# Reading mutations in a minibinder against a viral peptidase domain

Our target is the peptidase S39 domain of replicase polyprotein P2AB from Southern cowpea mosaic virus.

Target sequence: ILGSTYSVVETGGEPKSLVAVKSGDSTLGFGARVYHEGMDVLMVPHHVWYNDKPHTALAKNGRSVDTEDWEVEAACADPRIDFVLVKVPTAVWAKLAVRSTKVLAPVHGTAVQTFGGQDSKQLFSGLGKAKALDNAWEFTHTAPTAKGWSGTPLYTRDGIVGMHTGYVDIGTSNRAINMHFIMSCLVSKMETLPPE

Starting binder sequence: SAWEEFAQLLERQINKYEEKINLLKNAGLATEEEAKEKLELAKEARKEAKEVIENVKDPKEKDRKLRKLAEEFNEKQKKAIKEVFINPKKR

The predicted pose of the binder on its target:
């Protein structure tokens, strides 16, 4: 963990959309309740959601709710893309006091903030910048991360621009999924039809 | 007329679907072969709409059939796009 680029997060100071995925006292990773064009879902890495642990829970602010076989809006197990979008019941979000954050397209050079912690009674945050790549579904970023932070959203002032999933090469730069691109492909709305 | 409005809505949906399939192909998330297969859904929807417009004479029945096609197309295109992300089909 790079101490010079991390800040301690006071209790309740993390974004309202951030949630941890836990097994017992261990944090497996993070996700967020996100919203884009009518789609209100948990975004989380595939490898975090589909894990080998006997019991997992969503946790925030000392509260937890055991995970269940909630409906999956979409998923990809390919390690390069590595996401699941889960339809979590509104009652579960209410129990955890989690609110949604809108998803925005990443812009090259935009300042971003990550949040996380390992076996954590304490959360930390890191600051960095987003960097566009040649392909449309991923980008890189320089915000600090650590083991157990998979799924941490990339926050800006106005919304979430992606989800941290790993790094491009061992020890070089962090990878993120362009969730705006993914969700924009998945949303489908019929225009309102005139009544008969 | 109501059926003309539904026909225009369906055409816009089909165009948007084609744009999404091409975006997924250009992004490397769908192969050329997968994109061609999925674009066949658009061709089929246009063919069905044309058949209704040309062959169904009652304006109310034409409207009803075009509404049904639009709803069916919407469900088919959602499934087709989700399938692009299913890992086994990309290997």

Every structure here is generated by a model, and every effect on binding is predicted by scoring those structures, with nothing measured.

## N74H and K89A

We begin in helix 3 of the binder, with N74H and K89A. N74 hydrogen-bonds to the target's S188 and rests against its M190, while K89 has no lasting contact with the target.

The variant scores below the starting design, which remains our baseline. H74 lies against target residues S188, K189 and M190 without the hydrogen bond, and several helix 1 contacts rearrange. The lost bond may matter in this setting, but we cannot blame either mutation alone.

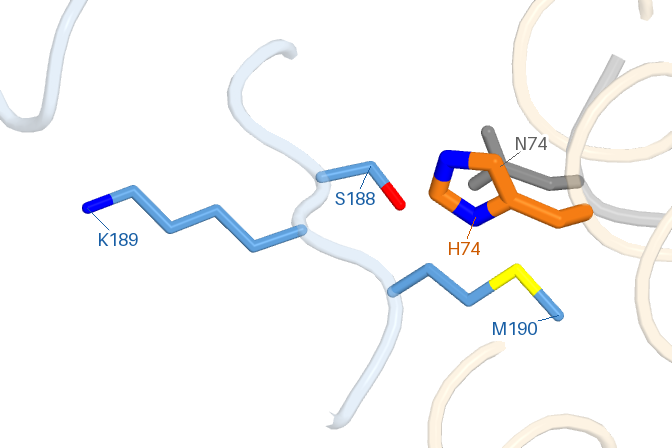
N74H beside target S188, K189 and M190, with the old side chain in gray, the new one in orange and the target's residues in blue. Here and below, any dashes link polar atoms that lie close in one sampled model; only those that persist from model to model count as bonds in the text.

## F6V and I86E

Now take F6V with I86E. In helix 1, F6 sets its ring against the target's L193 and P194. In helix 3, I86 only grazes the target's A75.

This pair scores above the baseline, so we carry both mutations forward. V6 keeps the contact with target P194, and E86 remains peripheral. Meanwhile the binder's E71 reaches target L193, and its R67 gains a hydrogen bond to the backbone of target P195. Perhaps the smaller valine lets the target's tail settle against helix 3, though E86 could contribute too.

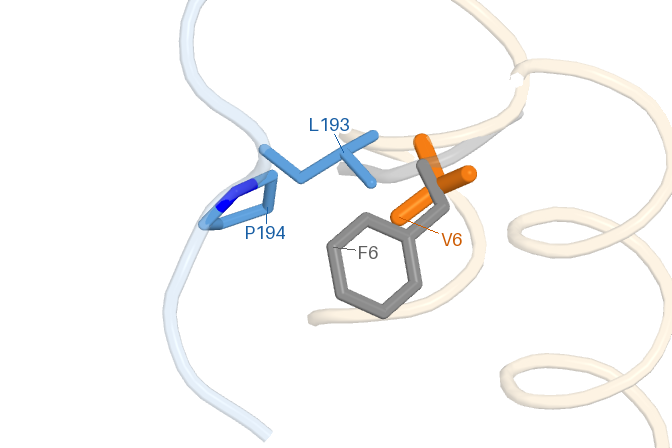
F6V with the target's L193 and P194.

## E5F and L29Y

E5F and L29Y each introduce an aromatic ring. E5, in helix 1, brushes the target's P194. L29, in the loop after that helix, nestles against the target's I81 and W137.

The result scores far below the baseline, and we keep neither mutation. The model cannot place this binder reliably, so there are no new contacts to read. One guess is that tyrosine is too bulky or polar for the leucine's site, but the phenylalanine may share the blame.

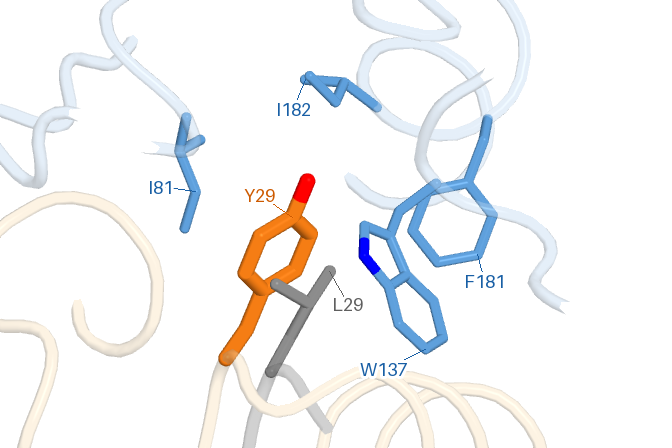
L29Y with target residues I81, W137, F181 and I182.

## L9Y and R67V

Consider L9Y in helix 1 and R67V in helix 3. L9 leans on the target's E191 and L193. R67 lies along target L193 and E196 and hydrogen-bonds to the backbone of target P194 and P195.

Together they score below the baseline, which stands. Y9 adds a contact with target M190 and a hydrogen bond to the backbone of target E191, but V67 scarcely reaches the tail. Valine has neither arginine's length nor its side-chain donors, and that loss plausibly outweighs whatever tyrosine adds.

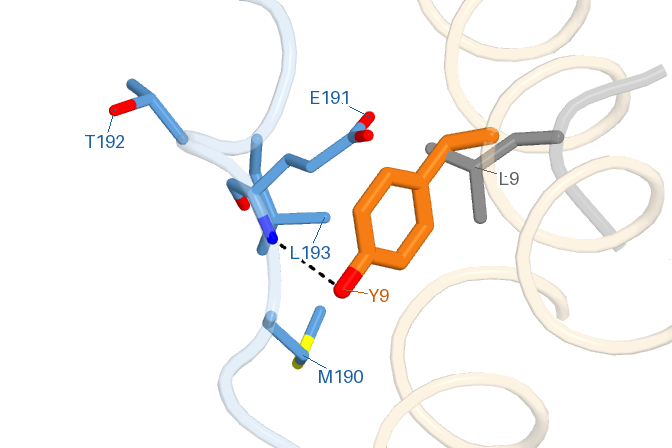
L9Y alongside the target's M190, E191, T192 and L193.

## A27V and K78Y

Next come A27V and K78Y. A27, in helix 1, makes a backbone hydrogen bond with the target's W137 and touches its F181. K78, in helix 3, rests on target S188.

This variant scores below the baseline and is set aside. Y78 hydrogen-bonds to the target's E73 and contacts its L186 and S188. V27 touches target W137, but both the backbone bond and the contact with target F181 are gone. A branched side chain may prevent the close approach that alanine allows, although neither mutation is tested alone.

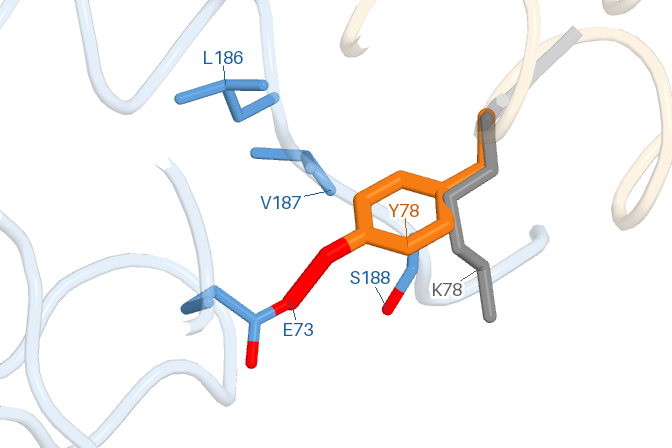
K78Y among target residues E73, L186, V187 and S188.

## L9I and Q77K

What about L9I with Q77K? L9 sits against the target's E191 and L193, while Q77, in helix 3, just skims its S188.

The pair probably scores below the baseline, so we leave it behind. I9 keeps the leucine's partners, and K77 makes only glancing contact with target S188 and K189. Elsewhere some contacts form and others break, including the salt bridge from binder K16 to target E191. The mutated residues' own contacts offer no clear explanation.

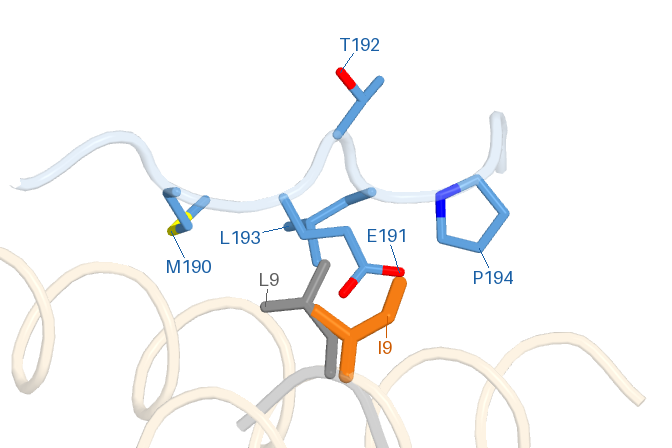
L9I beside the target stretch from M190 to P194.

## I53A and E71R

Here we have I53A and E71R. I53, in helix 2, has no regular partner on the target. E71, in helix 3, lies against target L193.

With some doubt, this variant scores below the baseline, and neither mutation stays. R71 contacts target M190 instead, the binder's R91 picks up target A75 and A77, and its F85 loses target I182. The charge reversal might disturb the target's tail, or alanine might support the binder's fold less well.

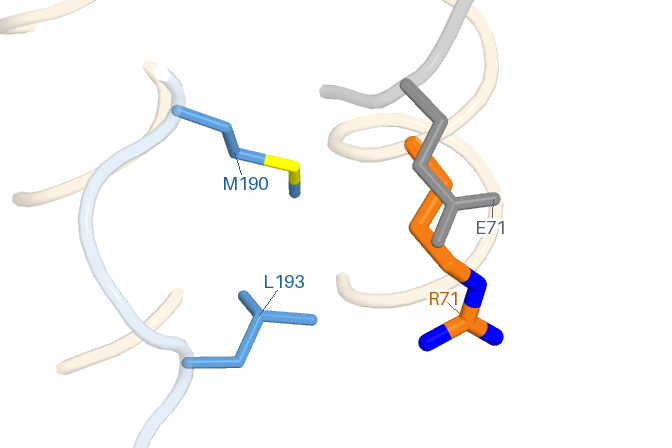
E71R with the target's M190 and L193.

## L24K and R67K

L24K and R67K put lysine into helices 1 and 3. L24 covers the target's F181 and C185. R67, remember, runs along the target's tail and bonds to its backbone at P194 and P195.

The combination scores far below the baseline and is dropped. No dependable bound arrangement emerges, so we can only reason from chemistry. Burying a charge against a nonpolar patch is usually costly, and lysine, though positive like arginine, cannot reproduce its flat array of hydrogen-bond donors. Either could be responsible.

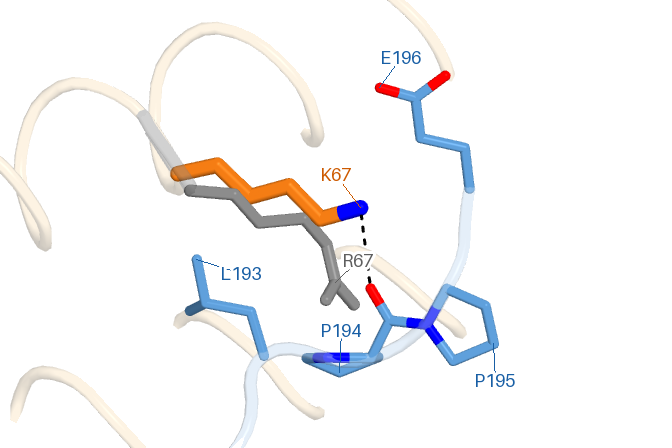
R67K with target residues L193, P194, P195 and E196.

## A70G and F85M

Both A70G and F85M fall in helix 3. A70 lightly touches the target's M190 and L193, while F85 sits in a hydrophobic patch formed by target F83, I182 and L186.

They score far below the baseline, which we retain. M85 contacts target I182, C185 and L186 but misses target F83, and helix 1 shifts its contacts along the target's tail. Flexible methionine may fill the patch less well than a ring, and glycine may loosen the helix. This variant cannot separate those effects.

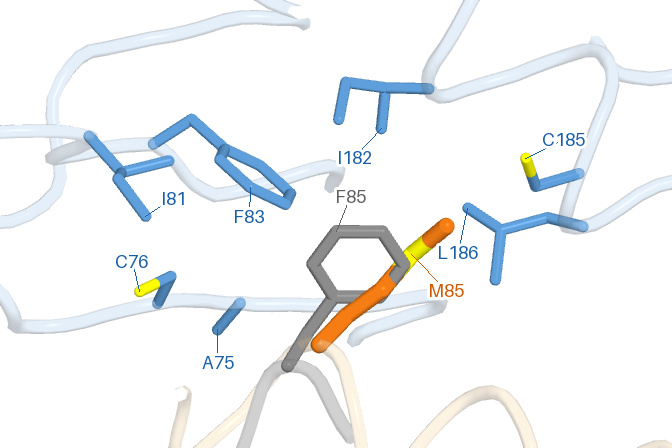
F85M with surrounding target residues, including F83, I182, C185 and L186.

## N74H and P88I

Now N74H appears with P88I. In the present baseline, N74 rests on target M190 without its original hydrogen bond. P88, near the end of helix 3, touches target D78.

This variant scores far above the baseline and takes its place. H74 contacts target K189 and M190, while I88 spreads across target C76, D78 and I81. Isoleucine offers more nonpolar surface and restores the backbone NH that proline lacks. Since N74H earlier belonged to a lower-scoring pair, P88I is a tempting explanation, but the background differs and neither mutation is isolated.

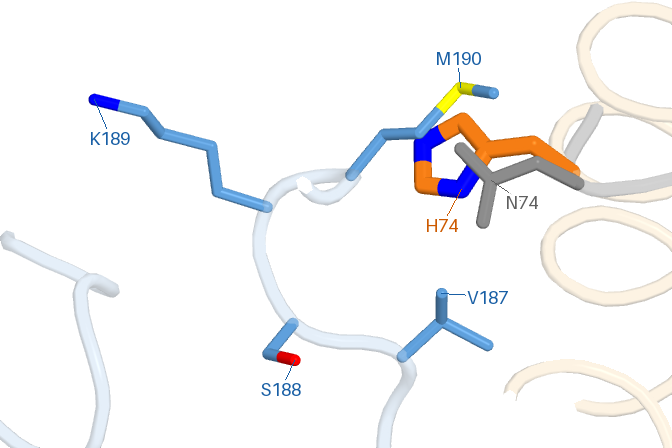
N74H near the target's V187, S188, K189 and M190.

## D63L and K89A

Staying in helix 3, we come to D63L and K89A. D63 sits at the edge of contact with the target's E196, another negative residue. K89 now lies against target A77 and D78.

The pair scores slightly above the baseline, and both mutations go forward. L63 rests on target E196, and A89 keeps the lysine's partners. Binder R67 gains a salt bridge to target E196 while losing its bond to target P195. Removing a nearby negative charge may ease repulsion and encourage that bridge, though A89 could also play a part.

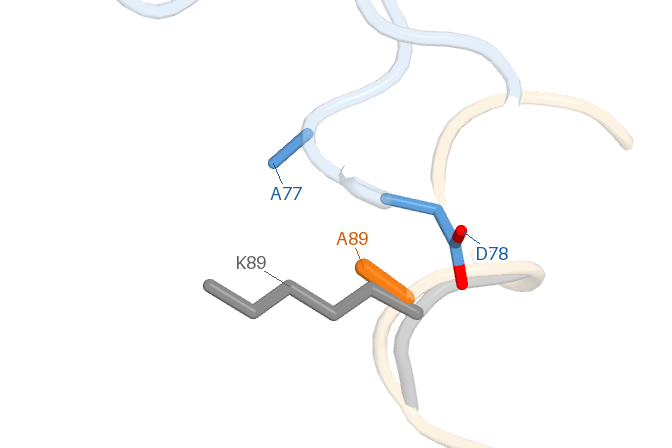
K89A next to target A77 and D78.

## K50R and A89G

Take K50R with A89G. K50, in helix 2, makes no persistent contact with the target, and A89 touches the target's A77 and D78.

The variant scores about level with the baseline, so nothing is adopted. R50 still has no target partner, and G89 only brushes target C76 and D78. It seems that little depends on the side chain at binder position 89.

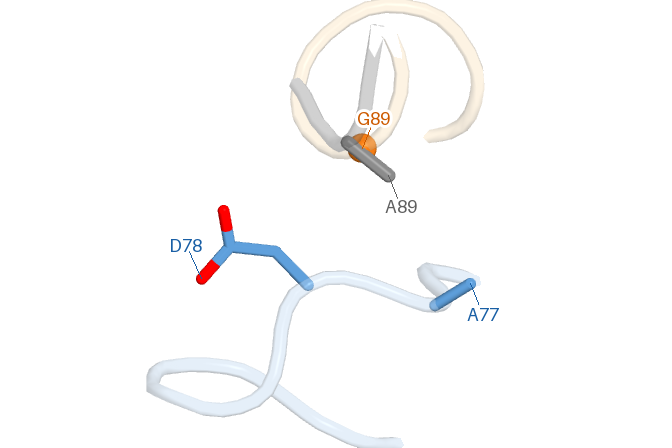
A89G with the target's A77 and D78.

## F85Y and I88K

F85Y and I88K add polar groups to helix 3. F85 contacts the target's F83, I182 and L186, and I88 contacts its C76, D78 and I81.

These score much the same as the baseline, which stays. Y85 keeps the ring's partners and adds a hydrogen bond to the backbone of target I182. K88 gives up target I81 but forms a salt bridge with target D78. Preserving the ring may explain the contrast with the methionine variant, although opposing effects could also be cancelling.

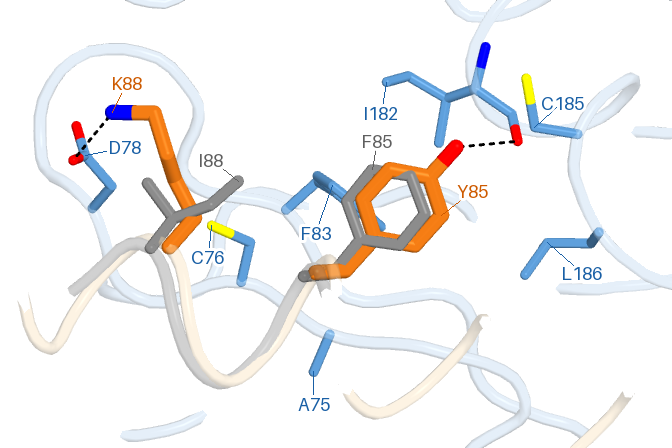
F85Y and I88K with target residues including C76, D78, F83, I182 and L186.

## R12Y and E86W

Now look at R12Y and E86W. R12, in helix 1, forms a salt bridge with the target's E191, while E86 hardly reaches its A75.

We see no real change in score and keep the baseline. Y12 and W86 make only faint contact with those same partners. The salt bridge disappears, but binder Q13 gains hydrogen bonds to target E191 and the backbone of target K189, which may compensate.

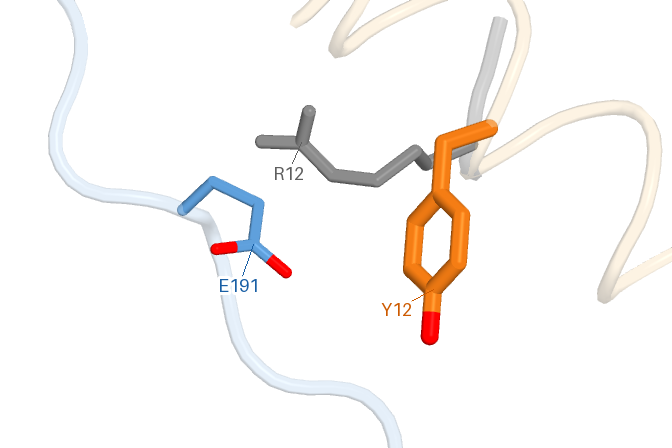
R12Y beside the target's E191.

## E5M and E86F

E5M and E86F replace glutamates with nonpolar residues. In this baseline E5 rests on the target's P194, and E86 remains on the fringe of its A75.

The variant scores on a par with the baseline and is not carried forward. M5 keeps the contact with target P194, and F86 forms a backbone-to-backbone hydrogen bond with target A75. That bond does not use the ring, so the added hydrophobic surface appears to find little to do.

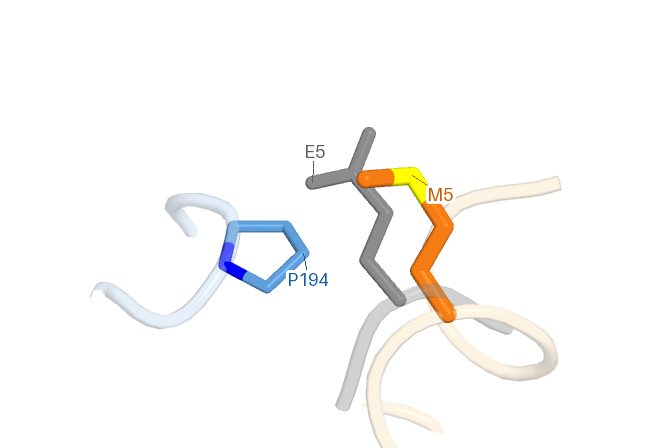
E5M next to the target's P194.

## The design with F6V, D63L, N74H, I86E, P88I and K89A

The best design overall carries these six mutations. It scores far above the starting binder, and its interface is predicted with confidence.

Final binder sequence: SAWEEVAQLLERQINKYEEKINLLKNAGLATEEEAKEKLELAKEARKEAKEVIENVKDPKEKLRKLRKLAEEFHEKQKKAIKEVFENIAKR

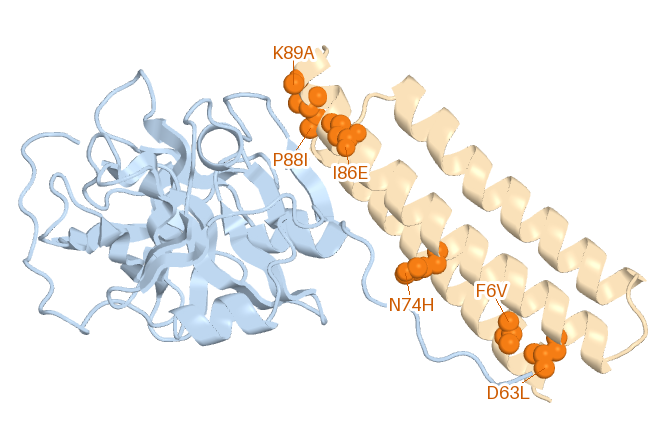
The whole final complex, with the target in pale blue, the binder in pale orange and the side chains that differ from the start as orange spheres.

So what does this target want? Because the mutations come in pairs, our answers are inferences. The predictions favor an aromatic ring at binder position 85, against the target's F83, I182 and L186. Nearby, binder position 88 suits a side chain that reaches target C76 and D78, whether isoleucine or, alongside Y85, lysine. They also favor keeping the binder's nonpolar L24, small A27 and aliphatic L29 against the surface formed by target C185, F181, W137 and I81.

Along the target's tail, from M190 to E196, the predictions favor arginine at binder position 67 for its backbone hydrogen bonding and salt bridge. Around it, the binder does well with a compact V6, an uncharged L63, and packing from L9, E71 and H74. Binder positions 12, 50, 86 and 89 appear more forgiving.

The modelled results argue against shortening binder R67, putting a charge at 24, enlarging 27 or 29, removing the ring at 85, or placing glycine in the middle of helix 3. They also suggest that a new hydrogen bond is poor compensation for losing an established hold on the target.